A minibinder for a Streptomyces SsgA family protein

The starting design is a 64-residue minibinder with four strands and a helix. It lies with its first strand and its helix against the target, an SsgA family sporulation and cell division regulator from Streptomyces.

Target sequence: MSSLCETVFMNLEIDATERIPLVTRLVYEAEDPFAVRLRFELHEDVTVTWAIARDLLSQGLTREAGDGDVRVSPRTVGGRREARIELAGCGLDGEWGSAVFSAWEPALRDFLDRTYELVPPGEETVDVDAFLTQVLAMG

Starting design: RIKLYYRSRSKSPGDIEIQVYLISPDPEATEELAEEIVSRLSEHFELKERKRKGNRLILRLRRK

Predicted starting complex, target first:
């Protein structure tokens, strides 16, 4: 019970009117408690993984939050609450640029609530060995 | 207290880049941890950039 994994649907925003649906896997591990990993499955053989601060994602569901290459903000589209996730340097086909993803806010909030039940705020610990294991596993 | 996380991205299977964020009100603590992280990752990753932005130290590494 040290990890959570959830599959959610998001949209990659191409422009103001065009959105491409995609599958995204959310992963949280208690031994790396400050980050949520988002694995964007862009198409069958192309996957992009970002680790984003848990608290930034959580704050971004309520009000715009950002740090460097990551910006998360709430919005309502057609009566539906969404999280807008902007990732700078997330270039498709390797080109440097930004990408904007949208997610249904309740799905992200439910996942984040489960992470906070697993590791409550203030109970996170720094475990460098566990952190490095996660980073090295990405290869 | 230090917060430690990373972001990763890949253009193709062997072209992986990570950005490690170390966040603390005590900059010396982040410098010490950064040295340990770079040293331990150096067999597989090359440090490309190291920069400080306020209470954040950011390391950019690319897979060898």
């Amino acid at each position: 019970m040290s990890s959570l994994c959830e599959t959610v649907f998001m949209n990659l925003e191409i422009d103001a009117t065009e959105r491409i649906p995609l599958v995204t896997r959310l992963v949280y591990e208690a031994e790396d408690p400050f980050a949520v990993r988002l694995r964007f499955e862009l198409h069958e053989d192309v996957t992009v993984t970002w680790a984003i601060a848990r608290d930034l994602l959580s704050q971004g569901l309520t009000r715009e939050a950002g740090d460097g290459d990551v910006r998360v903000s709430p919005r309502t589209v057609g009566g539906r609450r969404e999280a807008r996730i902007e990732l700078a340097g997330c270039g498709l086909d390797g080109e440097w640029g930004s990408a904007v993803f949208s997610a249904w806010e309740p799905a992200l909030r439910d996942f984040l609530d489960r992470t906070y039940e697993l590791v409550p705020p203030g109970e996170e610990t720094v475990d460098v060995d566990a952190f490095l294991t996660q980073v090295l596993a990405m290869g | 207290r230090i917060k430690l996380y990373y972001r990763s991205r890949s253009k193709s299977p062997g072209d992986i880049e990570i950005q490690v964020y170390l966040i603390s009100p005590d900059p010396e603590a982040t410098e010490e941890l950064a040295e340990e992280i770079v040293s331990r990752l150096s067999e597989h990753f090359e440090l490309k950039e190291r920069k400080r932005k306020g209470n954040r130290l950011i390391l950019r590494l690319r897979r060898k």

Along the binder's first strand, Lys3 meets target Phe34 and Asp55, Tyr5 meets target Ala53 and Asp67, and Arg7 lies against target Trp50 while pairing with Asp69. Between them, binder Leu4 and Tyr6 reach Phe131 on the target's C-terminal helix. The binder's own helix covers target Val128, Leu132, Val135 and Leu136 using Leu33, Arg40 and Leu41. However plausible, all structures and binding effects described here are computed predictions, not measurements.

1. The first mutant carries K11R, and its predicted affinity is about unchanged. Binder Lys11, late in the first strand, rests against target Gly94, whereas arginine only grazes target Leu92. The edit keeps the charge and seems to trade one peripheral contact for another. The starting design remains the running best.

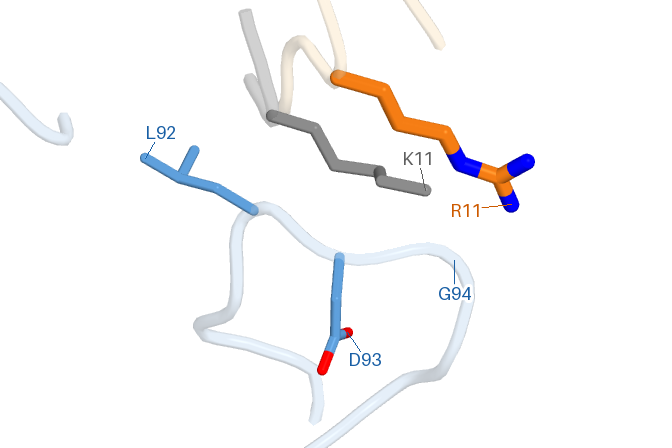
K11R is shown beside target Leu92, Asp93 and Gly94, with the old side chain gray, the new one orange and target residues blue. Throughout, dashed lines are the polar contacts of just the one model drawn; the description keeps to bonds found in a majority of the models.

2. The combination of R1Q, I37Q and R56K is predicted to be unfavorable for binding. In the running best, binder Arg1 brushes target Glu124, binder Ile37 lightly touches target Phe131 and Leu132, and binder Arg56 forms a salt bridge with target Asp67. The mutant cannot be placed reliably on the target. A polar glutamine beside the hydrophobic helix is a possible cost, but the edits cannot be judged separately.

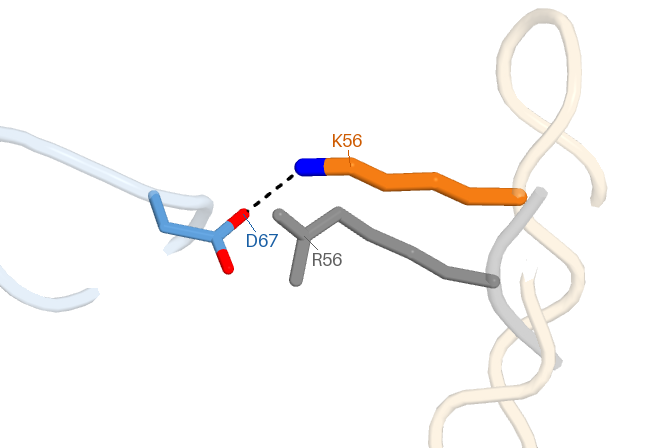
R56K is shown with target Asp67.

3. L41R in the binder is expected to lower affinity for the target. Leu41, on the binder's helix, nestles among target Leu132, Val135 and Leu136. No dependable pose emerges for the mutant, but this aliphatic patch probably offers little to compensate for burying a charge.

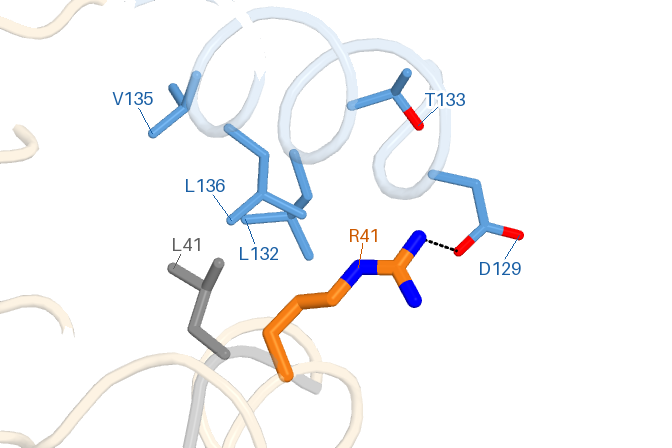
L41R is shown with target Leu132, Val135 and Leu136.

4. R1K with K53F is likely, relative to the running best, to be detrimental to binding. Binder Arg1 makes only glancing contact with target Glu124, and Lys53, on the binder's third strand, has no lasting partner on the target. The mutant's placement is uncertain, and the contacts do not explain the loss.

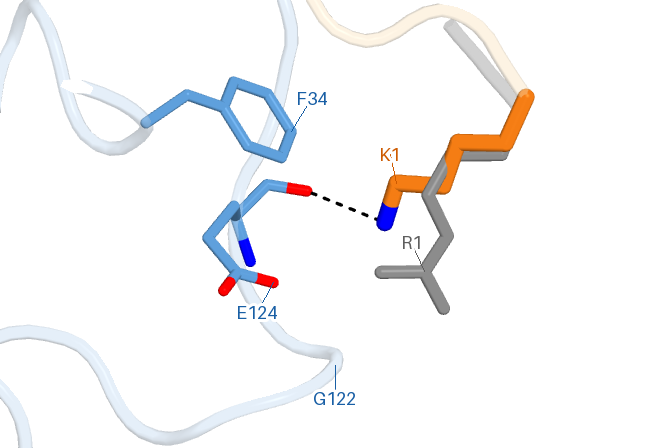
R1K is shown with target Phe34, Gly122 and Glu124.

5. In the mutant with S10R and I16L, modelled recognition of the target is better. Binder Ser10 has no steady contact, but Arg10 hydrogen-bonds to the backbone of target Gly139. On the binder's second strand, Leu16 settles against target Met138, which Ile16 only skims. Elsewhere, binder Leu4 gains target Val126, while binder Ser8 loses its hydrogen bond to target Thr49. A firmer hold on the target's tail may explain the gain, though neither edit can be credited alone. Both are carried forward.

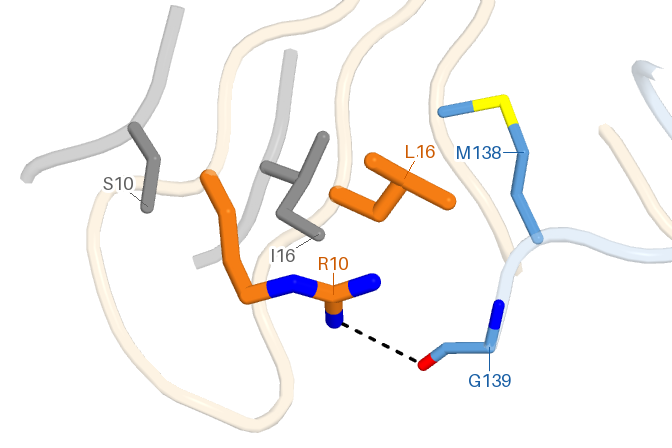
I16L and S10R are shown with target Met138 and Gly139.

6. The R7N mutant is predicted to lose affinity. Binder Arg7 lies against target Trp50 and Ala51, hydrogen-bonds to the Ala51 backbone and forms a salt bridge with target Asp69. The short, neutral asparagine touches only target Val70. Binder Arg9 picks up a hydrogen bond to target Gly89, apparently too little to replace the lost reach and charge.

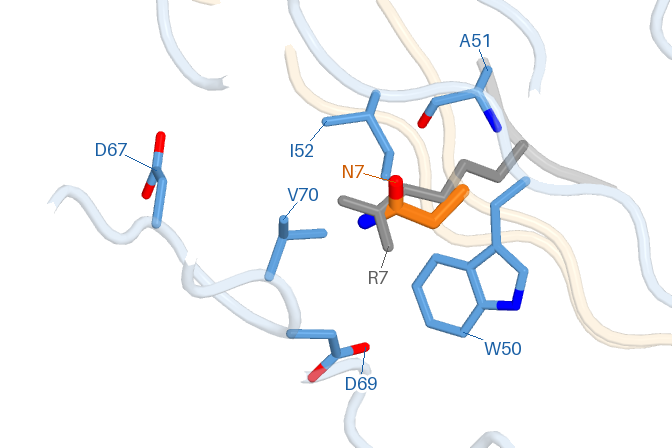
R7N is shown with target Trp50, Ala51, Asp69 and Val70.

7. With Y5L, Y6R and L16V, computed affinity worsens. Before the edits, binder Tyr5 covers target Ala35 and Ala53, binder Tyr6 lies against target Phe131, Val135 and Met138, and binder Leu16 shares that methionine. The mutant has no trustworthy pose. Smaller side chains at positions 5 and 16, or a charge beside the hydrophobic helix, could each contribute.

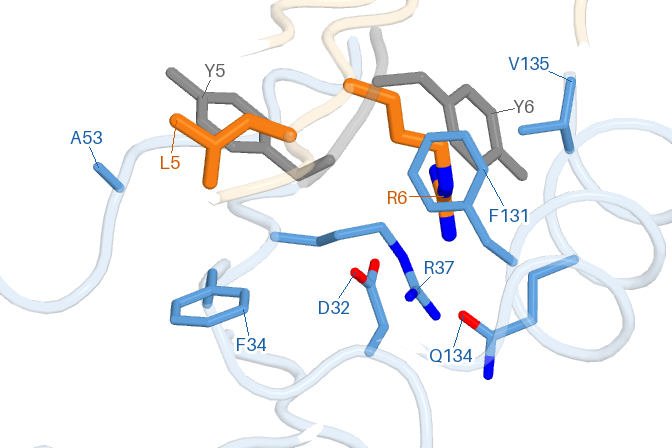
Y6R and Y5L are shown with target Arg37, Ala53, Phe131 and Val135.

8. R1S together with E36Y is predicted to be favorable for binding. Neither arginine nor serine at binder position 1 holds a steady contact. On the binder's helix, Glu36 scarcely reaches target Val128, whereas Tyr36 lies over target Val128 and Leu132 and hydrogen-bonds to Asp129. Tyrosine plausibly suits this spot because its ring covers nonpolar surface and its hydroxyl can partner an acid that glutamate would repel. Elsewhere, binder Ile37 gains target Leu132, and binder Arg56 loses its salt bridge to target Asp67. Both edits enter the running best.

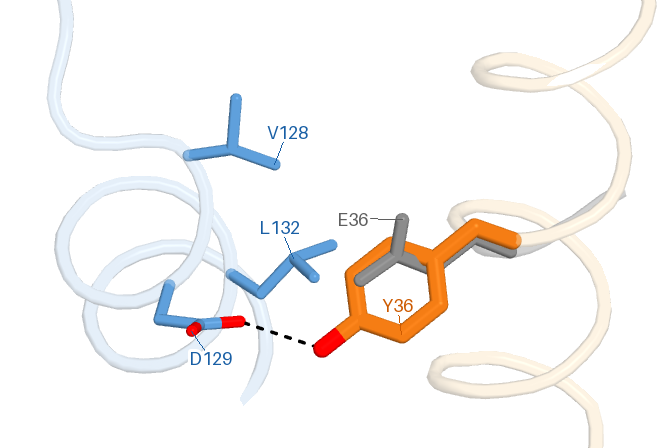
E36Y is shown with target Val128, Asp129 and Leu132.

9. Y36T in the binder is expected to lower affinity sharply. It removes the side chain that spans target Val128, Asp129 and Leu132, and the mutant finds no convincing position on the target. This lone edit shows that the predictions depend on binder Tyr36. Threonine also has a hydroxyl, but is probably too short, and its branched side chain is less suited to a helix.

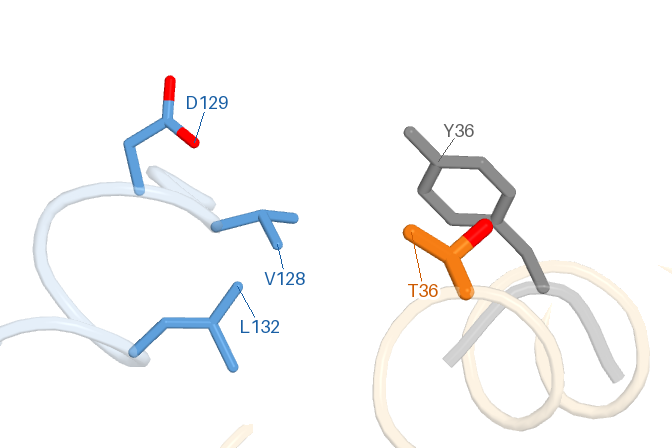
Y36T is shown with target Val128, Asp129 and Leu132.

10. K3N with Y36N is likely to be strongly detrimental to binding, relative to the running best. Binder Asn3 still touches target Phe34 but lacks lysine's salt bridge to target Asp55. Binder Asn36 keeps none of tyrosine's steady contacts, and binder Arg7 loses its hydrogen bond to target Ala51. Both strand and helix give up interactions, so the cost may be shared.

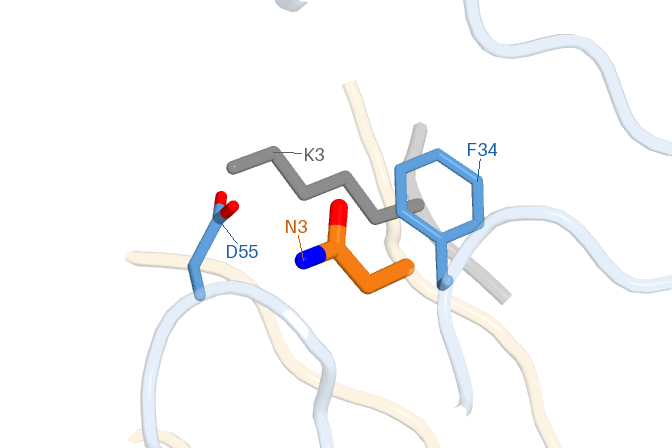
K3N is shown with target Phe34 and Asp55.

11. In the mutant with K3Y, R10T and A34V, predicted recognition is far poorer. The edits remove the charge that pairs with target Asp55 and the arginine that reaches target Gly139. Ala34, in the binder's helix, has no regular target contact to lose. The missing polar links are a reasonable explanation, but the complex is too uncertain to reveal new contacts.

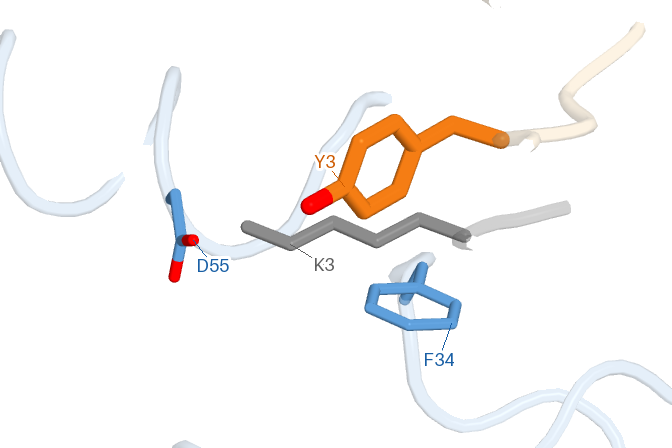
K3Y is shown with target Phe34 and Asp55.

12. The mutant with Y5W, E17I and V20I is predicted to gain affinity. Binder Trp5 gives up tyrosine's hydrogen bond to target Asp67, keeps target Phe34, Ala35 and Ala53, and extends to Ala51 and Ile52. A broad ring seems well matched to this alanine-rich surface, although its effect is not isolated. Binder Ile20 touches target Phe131 as valine does, position 17 has no steady contact either way, and binder Ile18 gains target Met138. All three edits are kept.

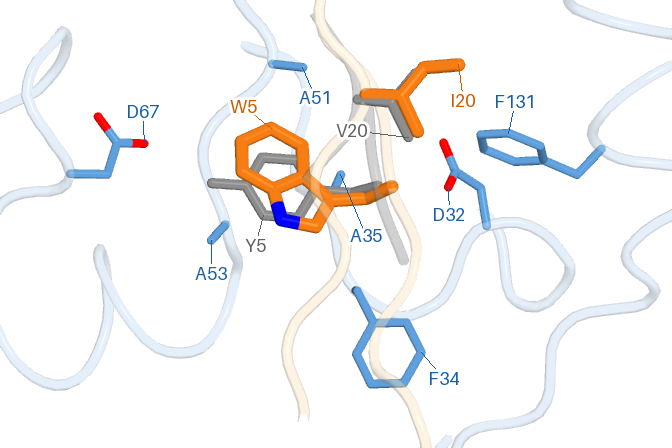
Y5W and V20I are shown with target Phe34, Ala35, Ala51, Ala53, Asp67 and Phe131.

13. With K11R, Y36E and R60L, computed affinity worsens greatly. Binder positions 11 and 60 begin without stable contacts. Arg11 now skims target Leu92, Asp93 and Trp96, and Leu60, on the binder's fourth strand, rests on that same leucine. Binder Glu36, however, loses target Leu132 and Asp129 and hardly meets Val128. Given the result for Y36T, losing the tyrosine is the likeliest cause.

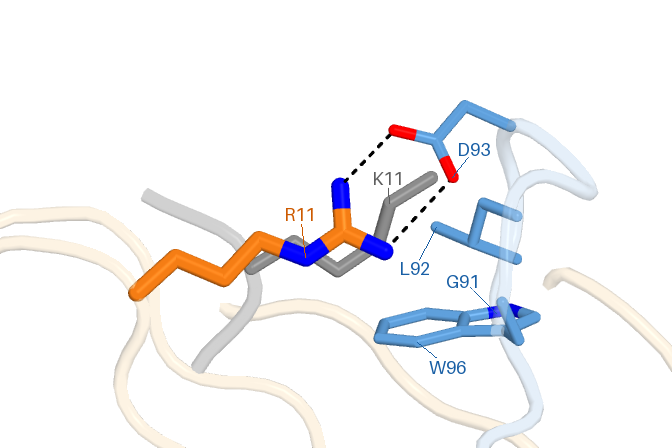
K11R is shown with target Leu92, Asp93 and Trp96.

14. L4M is predicted to be unfavorable for binding. In the running best, binder Leu4 touches target Phe131, and methionine keeps that contact while adding target Val126 and Val128. The contacts therefore do not account for the result. The cost of ordering a more flexible side chain is one possibility.

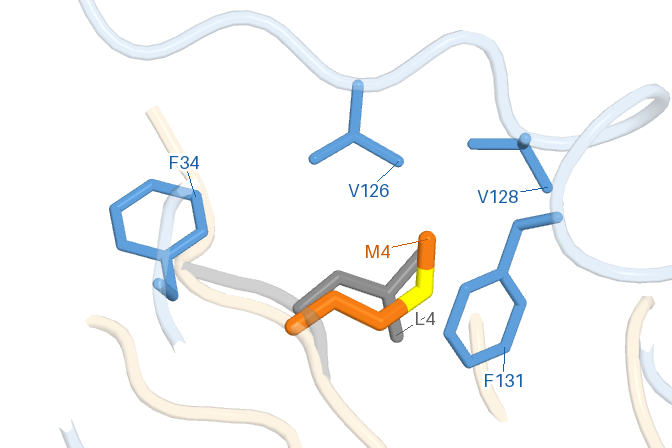
L4M is shown with target Val126, Val128 and Phe131.

15. Y6Q in the binder is expected to raise affinity for the target. Binder Tyr6 lies against target Phe131, Gln134, Val135 and Met138 and hydrogen-bonds to Gln134, while glutamine retains only Phe131. Elsewhere, binder Leu4 gains target Val126, and binder Arg63 hydrogen-bonds to the backbone of target Gly139. The local contacts do not explain the gain, though a slimmer side chain may let neighboring surfaces settle. The edit is carried forward.

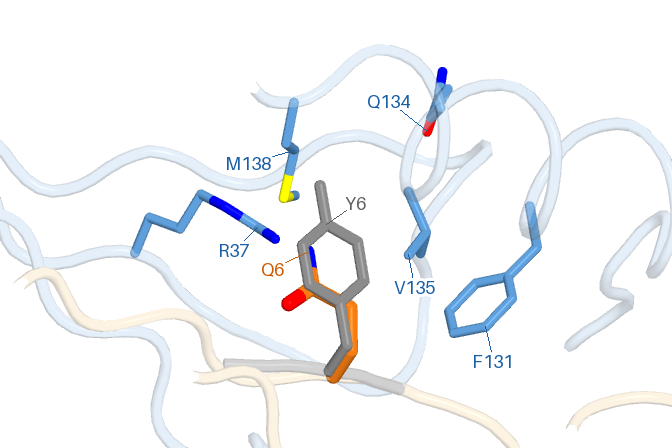
Y6Q is shown with target Phe131, Gln134, Val135 and Met138.

16. The set of Q6L, R9L and L41Y is likely to be highly detrimental to binding, relative to the running best. Binder Gln6 touches target Phe131, and binder Arg9 lies on target Trp50, pairs with Asp69 and hydrogen-bonds to the Ala88 backbone. Binder Leu41 fits among target Leu132, Val135 and Leu136. No reliable arrangement emerges for the mutant. Leucine cannot make arginine's polar links, and tyrosine may crowd the target's helix, but the blame cannot be divided.

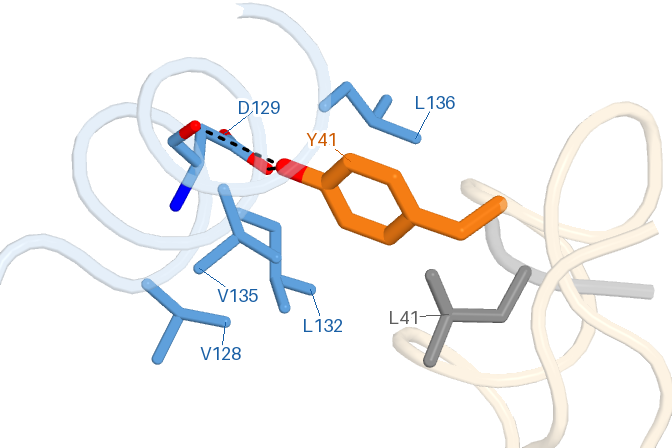
L41Y is shown with target Leu132, Val135 and Leu136.

The overall best is mutant 15, which carries R1S, Y5W, Y6Q, S10R, I16L, E17I, V20I and E36Y. It is predicted to bind far better than the starting design, and its interface is modelled with confidence.

Final design: SIKLWQRSRRKSPGDLIIQIYLISPDPEATEELAEYIVSRLSEHFELKERKRKGNRLILRLRRK

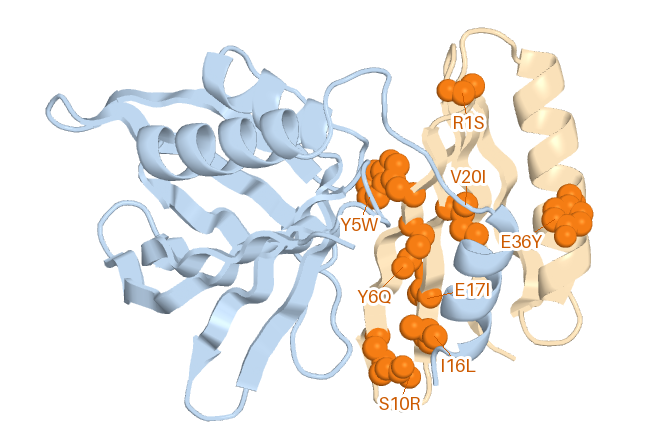
The whole final complex is shown with the target pale blue, the binder pale orange and the side chains that differ from the start as orange spheres.

The predictions favor a binder that covers the target's C-terminal helix with well-fitted nonpolar side chains. The clearest preferences are binder Tyr36, which combines that cover with a hydrogen bond to target Asp129, and binder Leu41. Beside target Phe131, leucine is favored over methionine at binder position 4, and glutamine over tyrosine at position 6. Binder Trp5 on the target's alanine-rich strands, and binder Arg10 and Leu16 at the target's tail, are supported only as parts of combined edits.

Along the binder's first strand, the predictions favor long, basic side chains that can rest on an aromatic ring while reaching an acid. Binder Arg7, at target Trp50 and Asp69, is the best-supported case, with less direct evidence for binder Lys3 and Arg9. They disfavor short, neutral replacements there, a small or acidic residue at position 36, and arginine at position 41. Added contact alone does not ensure better predicted binding.